# Side-chain replacements in a nanobody against a DUF2283 protein

The target was a DUF2283 domain-containing protein from the bacterial candidate phyla.

Target sequence: MIKNVNMKIQYDKIADAMYIYFKKGAVAQTKKISNRVLLDLDKEGNVLGMELLVASSQMSKKEIGKVSFEAPVYA

Starting nanobody, numbered sequentially along the chain: QVQLVESGGGSVQAGGSLRLSCAASGNISSLYYMGWFRQGPGKEREGVASIRLNVSVAYYTDSVKGRFTISQDNAKNTIYLQMNSLKPEDTAMYFCAGSRRVFIPKFNKDDYDYWGRGTQVTVSS

Predicted structure:
Amino acid sequence: MIKNVNMKIQYDKIADAMYIYFKKGAVAQTKKISNRVLLDLDKEGNVLGMELLVASSQMSKKEIGKVSFEAPVYA
Amino acid sequence: QVQLVESGGGSVQAGGSLRLSCAASGNISSLYYMGWFRQGPGKEREGVASIRLNVSVAYYTDSVKGRFTISQDNAKNTIYLQMNSLKPEDTAMYFCAGSRRVFIPKFNKDDYDYWGRGTQVTVSS
């Protein structure tokens, strides 16, 4: 069983809410950026996670469940 | 360490309104969500409404959307469920629930850690 501990994405289909975990930590503050976006921050201001509300309207239904990671390759 | 106490249940004619309250006490700063579930006669307990605390973001099941409103009063550590346009199928024991997790499936009873004793709502036709 392979675990990905760097990032986790959870989707609640009934509430149409998606959560993206960036890192583990204690939430010190939650900011409501809009009616569609919440940010969970630690005491230093780093993002721990983000909730997308009405997620199906903020991304295409075909793209829900698809993730691409693009990063530079260093020698 | 969290206690939840519901109130406001009762009997009402179809088309009427009721307002439920749930007072939270104890280590309530650990809660991220509170919500309402209900259980009708011979049925499984089902989700009704949920709220992400302090930012007051609300979620509803389709069966109550547009008729029910969940809200929070931080000064009293209380959430409410305003139930309008009540139907006989809304008859149930209504339970307040709380969760300590930053994200949950909003209407899955197994993701809520704390529960009240419930308050009965009866809607006659």

No binder here was made or tested, and all structures and binding effects are computed predictions.

## CDR2 and the target's strands

The R52F mutant was predicted to bind far less avidly than the starting design, which remained the reference. In CDR2, Arg52 had hydrogen-bonded to the target's Thr30 and formed salt bridges with its Asp40 and Glu51. Phenylalanine can do neither, which probably explained the loss, although the mutant could not be placed reliably on the target.

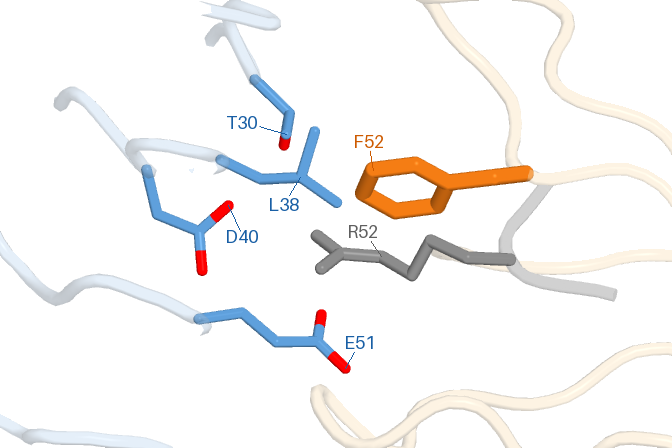
R52F near the target's Thr30, Asp40 and Glu51, with the old side chain gray, the new one orange and target residues blue. Only one of the repeated predictions is pictured each time, with dashes for its possible hydrogen bonds; some don't hold up in repeat predictions, and the text doesn't count them.

The binder with V57A roughly matched the reference in predicted affinity and was not kept. Val57, also in CDR2, had rested against the target's Leu38 and Leu53, which alanine only grazed. That hydrophobic contact apparently contributed little.

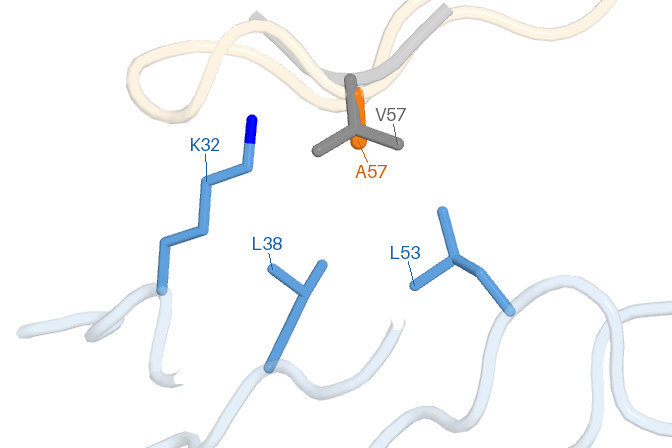
V57A beside the target's Lys32, Leu38 and Leu53.

## CDR3 and CDR2 around the target's Gln10 and Asp12

Variant P105L showed a large gain in computed affinity and became the reference. Pro105 in CDR3 had scarcely reached the target's Asp12, whereas leucine packed against both Gln10 and Asp12. The binder's Phe103 also left the target's Glu51 and picked up Lys8 and Tyr21, while the binder's Tyr32 gained a hydrogen bond to the backbone of target Val27. Leucine may have helped both through its reach and by freeing the loop from proline's rigid ring.

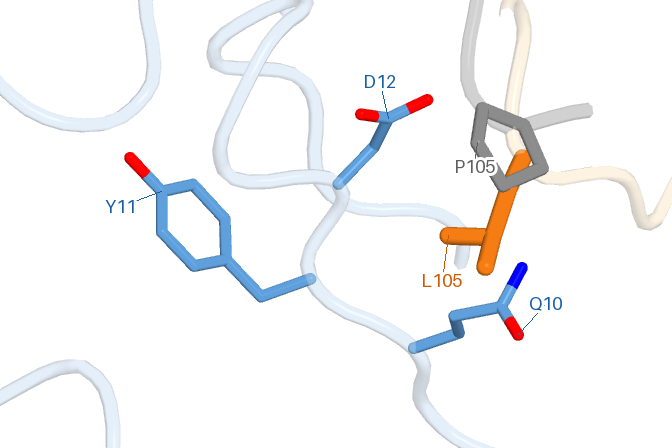
P105L beside the target's Gln10, Tyr11 and Asp12.

For Y59D, L105S and K106T together, the predicted outcome was a large loss of affinity. In CDR2, Asp59 still touched the target's Ala15 but lacked tyrosine's packing on Leu53 and hydrogen bond to Glu51. Ser105 only brushed the target's Asp12. Thr106 added a hydrogen bond to that aspartate but gave up lysine's salt bridge with target Glu51. Less packing and a less favorable charge near an acidic surface could both have mattered.

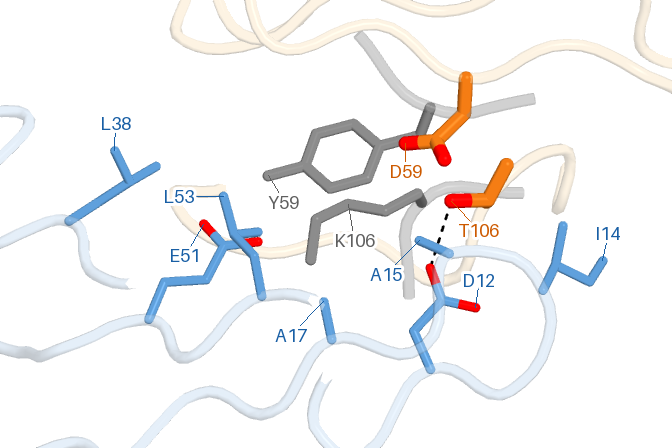
K106T and Y59D among the target's Asp12, Ile14, Ala15, Glu51 and Leu53.

Following I104L, modelled binding was essentially unaltered, and Ile104 stayed. Both residues hydrogen-bonded to the target's Gln10 through their backbone, a contact that need not depend on which isomer the side chain is.

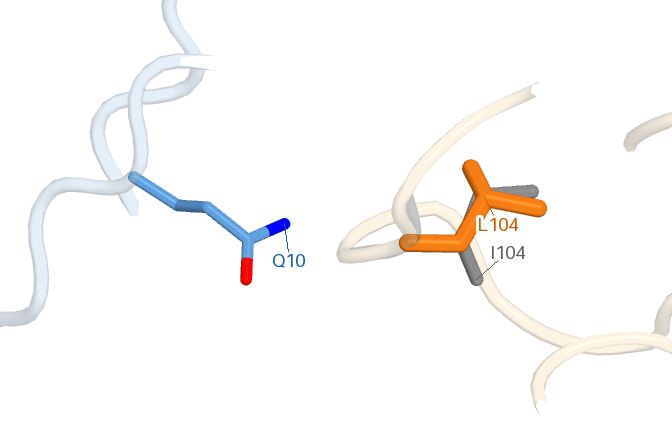
I104L next to the target's Gln10.

The mutant combining V57I, V102L and L105I was expected to bind much more weakly than the reference. Ile57 and Ile105 kept their predecessors' partners, and Leu102 reached beyond the target's Tyr19 to Val27 and Asp40. The binder's Phe107 lost touch with target Ala15, but the contacts offered no clear explanation for so large a drop.

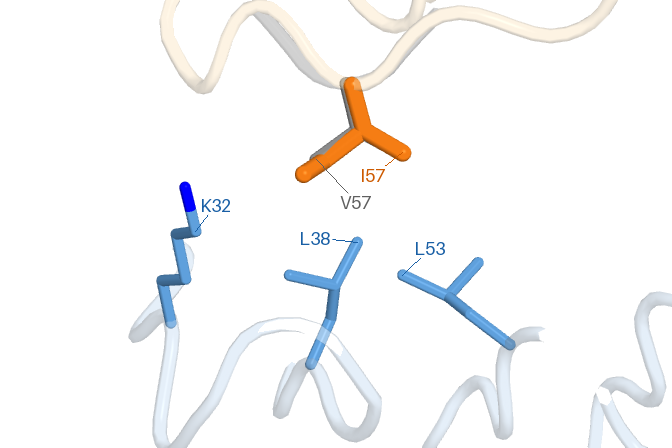
V57I against the target's Lys32, Leu38 and Leu53.

The binder with Y32F, F103Y and L105I underperformed the reference in the prediction. Without a hydroxyl, Phe32 in CDR1 still packed on the target's Val27 but no longer bonded to its backbone. Tyr103 kept the target's Gln10 and Tyr19 while losing Lys8, Ile9 and Tyr21, and Ile105 touched only Asp12. The binder's Ile104 also lost its backbone bond. The loss may have reflected several weakened contacts at once.

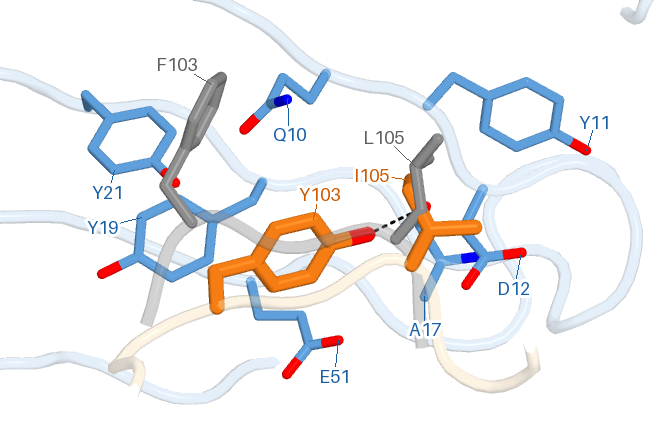
F103Y and L105I near the target's Gln10, Asp12, Tyr19 and Tyr21.

The variant carrying S56G, F103Y and L105I showed a steep fall in computed affinity. Position 56 in CDR2 had no lasting contact as either residue. Tyr103 this time lost the target's Ile9 and Gln10, while Ile105 kept leucine's partners. The hydrogen bonds from the binder's Tyr32 and Ile104 disappeared. With F103Y and L105I common to this mutant and the previous one, either was a plausible culprit.

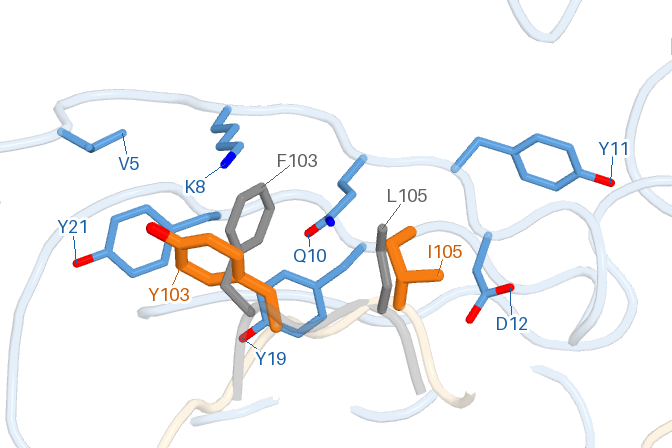
F103Y and L105I with the target's Lys8, Gln10, Asp12, Tyr19 and Tyr21.

## CDR3 at the target's Tyr19 and Tyr21

For R101E, V102F and N108R, all in CDR3, the prediction was a gain of affinity, and this mutant became the reference. Val102 had touched only the target's Tyr19, but phenylalanine also reached Tyr21, Val27 and Leu48, a patch well suited to a large aromatic ring. Position 101 made no steady contact before or after, and Arg108 just grazed target Gln10.

Elsewhere, the binder's framework Thr61 met the target's Ile14, while the binder's Tyr33 and Ile104 lost their hydrogen bonds to the target. Phe102 was the likeliest source of the gain, but it was never tried alone.

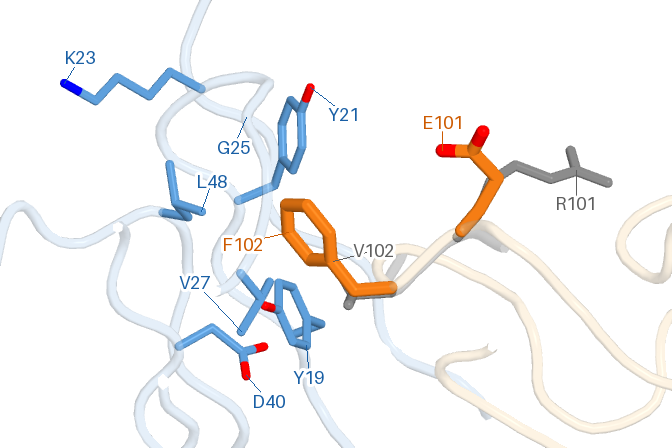
V102F and R101E, with the target's Tyr19, Tyr21, Val27 and Leu48.

## CDR2 near the target's Ala15 and Leu53

Following V57Q, Y59R and L105I, predicted binding was sharply reduced. Gln57 kept valine's packing and added a hydrogen bond to the target's Lys32. Arg59 bonded to the backbone of target Ala15 but lost tyrosine's packing and hydrogen bond with Glu51. Ile105 kept the same partners, and the binder's Thr61 left target Ile14. The new hydrogen bonds evidently did not offset the cost of the combination.

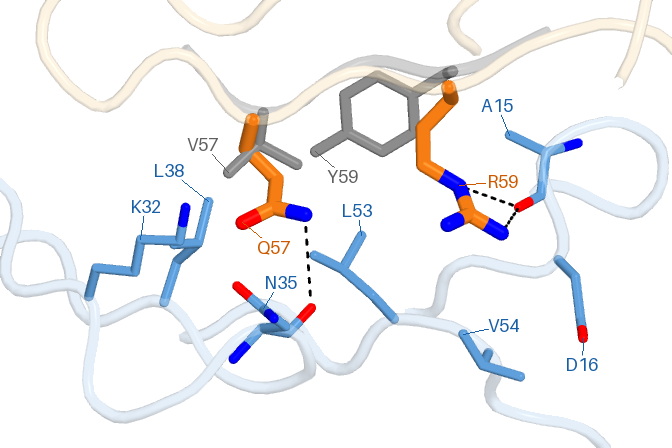
Y59R and V57Q near the target's Ala15, Lys32, Leu38 and Leu53.

The Y59K mutant was likewise predicted to bind far less avidly than the reference. Lysine touched the target's Ala15 and bonded to its backbone, but abandoned Glu51 and Leu53, and the binder's Thr61 again lost its contact. Despite the nearby glutamate, no salt bridge formed. A flexible, charged chain seemed a poor substitute for a ring here.

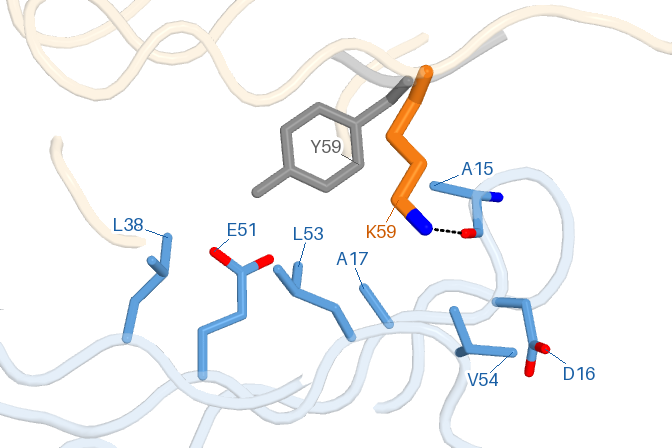
Y59K among the target's Ala15, Glu51 and Leu53.

## CDR2 and CDR3 around the target's Thr30 and Asp40

The binder with R52Q fell far short of the reference in modelled affinity. Arginine had hydrogen-bonded to the target's Thr30 and paired with Asp40, whereas the shorter, neutral glutamine hardly reached Thr30. The binder's Tyr32 also came away from target Val27, and its Phe102 from target Tyr19. Polarity alone seemed insufficient, suggesting that arginine's charge and length both mattered.

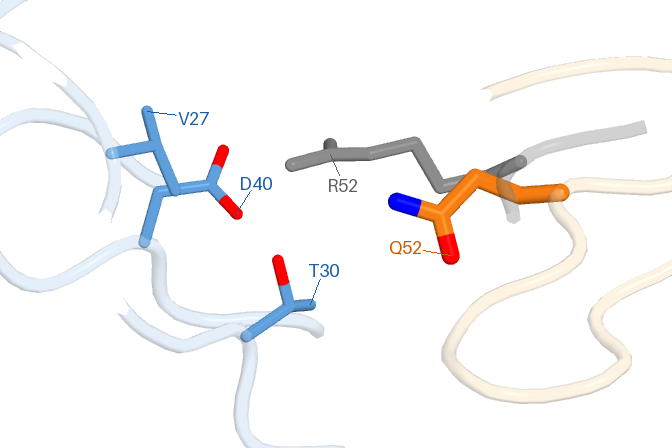
R52Q near the target's Val27, Thr30 and Asp40.

The variant with V55L, F102I and L105Y showed a large loss in predicted affinity. Leu55 in CDR2 kept the target's Thr30 but lost Leu38. Ile102 touched the target's Tyr19 and Asp40, giving up Tyr21, Val27 and Leu48, while Tyr105 retained leucine's partners. This was consistent with a benefit from the ring at 102, although the other replacements could have contributed.

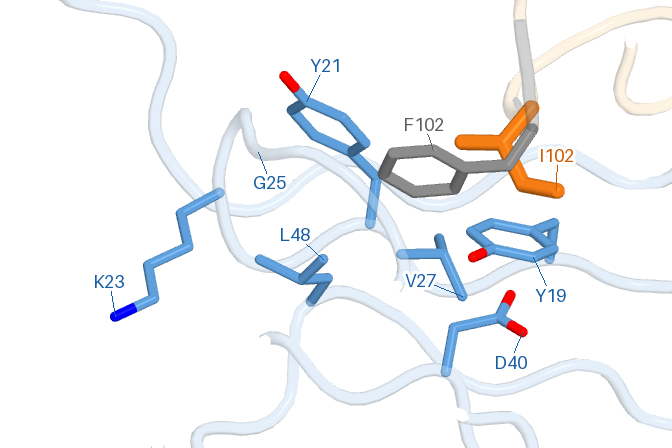
F102I beside the target's Tyr19, Tyr21, Val27, Asp40 and Leu48.

For R52Q, V55N and F103Y, the computed outcome was another severe loss. No trustworthy pose emerged, so the new contacts were unknown. The replacements removed the charge paired with the target's Asp40, put an amide where valine had packed on its Thr30 and Leu38, and added a hydroxyl to the ring at 103. R52Q had been very costly alone, so little could be inferred about the others.

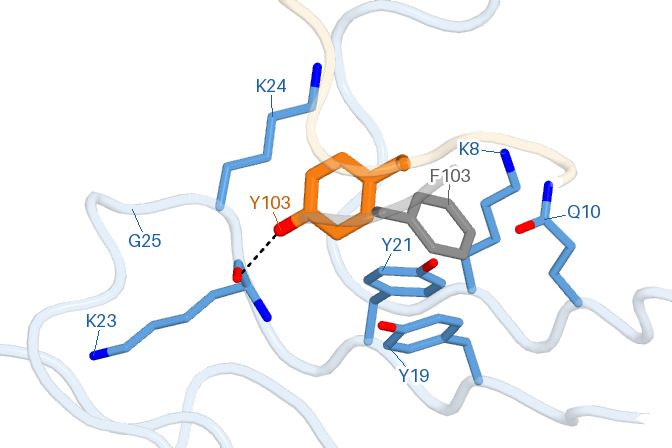
F103Y with the target's Lys8, Gln10, Tyr19 and Tyr21.

Following R52T, V57I and R108N, binding was predicted to be greatly reduced. Thr52 and Asn108 made no stable contact, while Ile57 added the target's Lys32 to valine's partners. The binder's Asn54 now hydrogen-bonded to target Thr30, and its Tyr32 switched from the backbone of target Val27 to Asp40. Arginine's partners thus found neutral substitutes, but the missing salt bridge remained the most plausible cause.

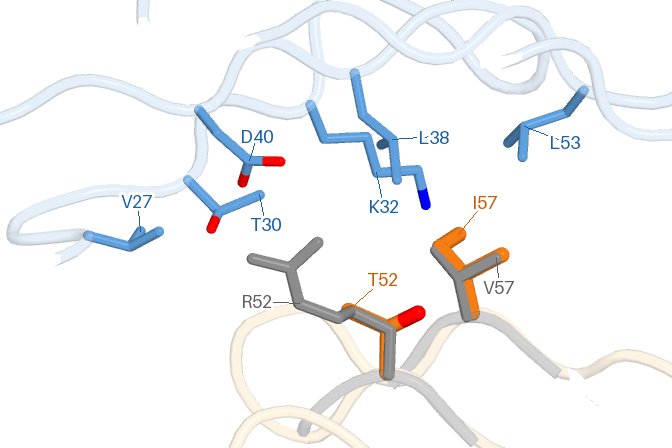
V57I and R52T near the target's Thr30, Lys32, Leu38, Asp40 and Leu53.

## The aromatic side chains of CDR2 and CDR3

The Y59H mutant was expected to bind about as well as the reference, which stayed in place. Histidine packed only on the target's Ala15, losing Glu51 and Leu53, and the binder's Thr61 and Phe107 each lost a contact. Lysine had given up the same partners at far greater predicted cost, so contacts did not explain the difference. A flat, largely neutral ring may simply have fitted better.

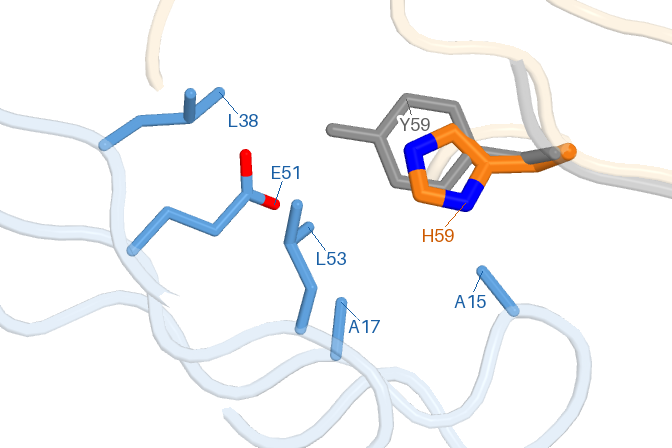
Y59H beside the target's Ala15, Glu51 and Leu53.

The binder with Y59F also matched the reference in the prediction, and Tyr59 was retained. Phenylalanine kept the target's Ala15 and Leu53 but lost Glu51, which hydrogen-bonded to the binder's Tyr33 instead. Together with histidine, this suggested that the ring mattered more than the hydroxyl.

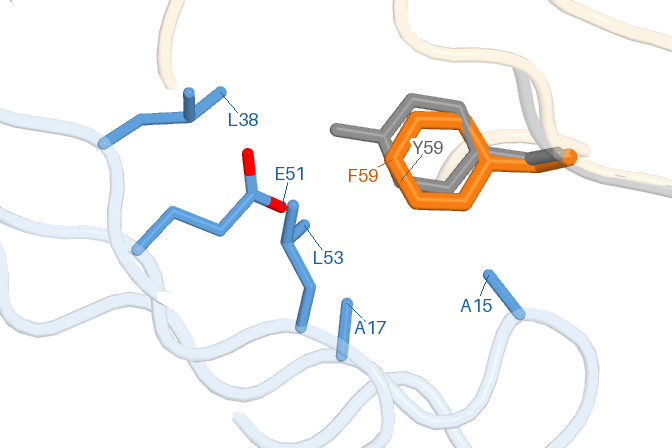
Y59F against the target's Ala15, Glu51 and Leu53.

Variant F103I showed a large drop in computed affinity. Phe103 had lain against the target's Lys8, Gln10, Tyr19 and Tyr21, but isoleucine held none of them. The neighboring Phe102 also lost the target's Tyr21 and Leu48. A branched aliphatic chain apparently could not replace the broad ring, which may have helped seat the loop.

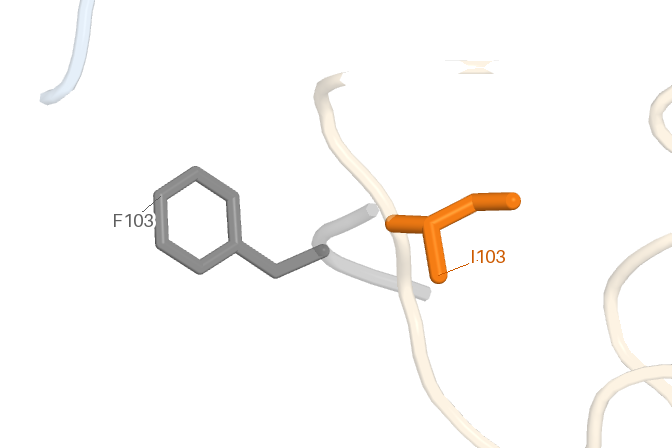
F103I, with the old binder laid onto the new pose and no target residue close enough to be drawn.

For F107E, the predicted outcome was a heavy loss of affinity. In CDR3, Phe107 had covered Ile14 and Ala15 in a target loop. Glutamate kept Ile14, lost Ala15 and brought a negative charge close to the target's Asp12. Repulsion and reduced hydrophobic packing probably both contributed.

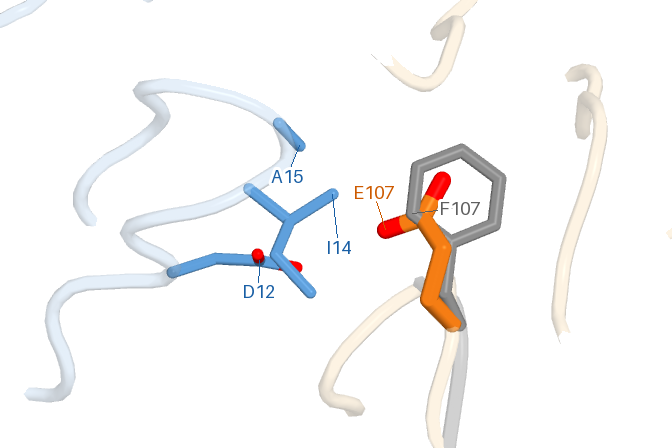
F107E near the target's Asp12, Ile14 and Ala15.

## The interface as a whole

The best design carried R101E, V102F, P105L and N108R. Its interface was modelled with confidence, and it was predicted to bind far better than the starting nanobody.

Its sequence was: QVQLVESGGGSVQAGGSLRLSCAASGNISSLYYMGWFRQGPGKEREGVASIRLNVSVAYYTDSVKGRFTISQDNAKNTIYLQMNSLKPEDTAMYFCAGSREFFILKFRKDDYDYWGRGTQVTVSS

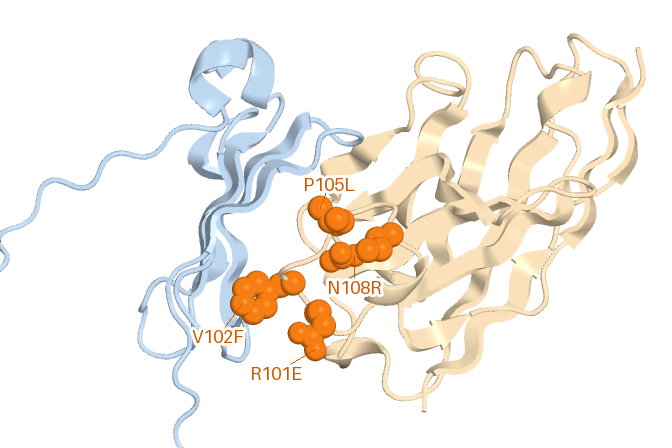
The final complex, with the target pale blue, the binder pale orange and side chains that differ from the start shown as orange spheres.

The predictions favored arginine at binder position 52, paired with the target's Asp40 and bonded to Thr30. At 59 they favored a ring near the target's Ala15, whether tyrosine, phenylalanine or histidine. Position 57 tolerated alanine, and 104 tolerated leucine.

In CDR3, they favored Phe103 over the target's Lys8, Gln10, Tyr19 and Tyr21, Leu105 against its Gln10 and Asp12, and Phe107 on its Ile14 and Ala15. Phe102, in the hydrophobic patch beside the target's Tyr19, was supported only in combination. The binder's Tyr32 on target Val27, Val55 on target Thr30 and Leu38, and Lys106 paired with target Glu51 completed the main contacts, though none was varied alone.

The predictions argued against removing the charge at 52, placing lysine at 59, trading the ring at 103 for isoleucine, or putting an acid at 107 near the target's Asp12. Less certainly, since they appeared only in combinations, they disfavored aspartate or arginine at 59, tyrosine at 103 and isoleucine at 105.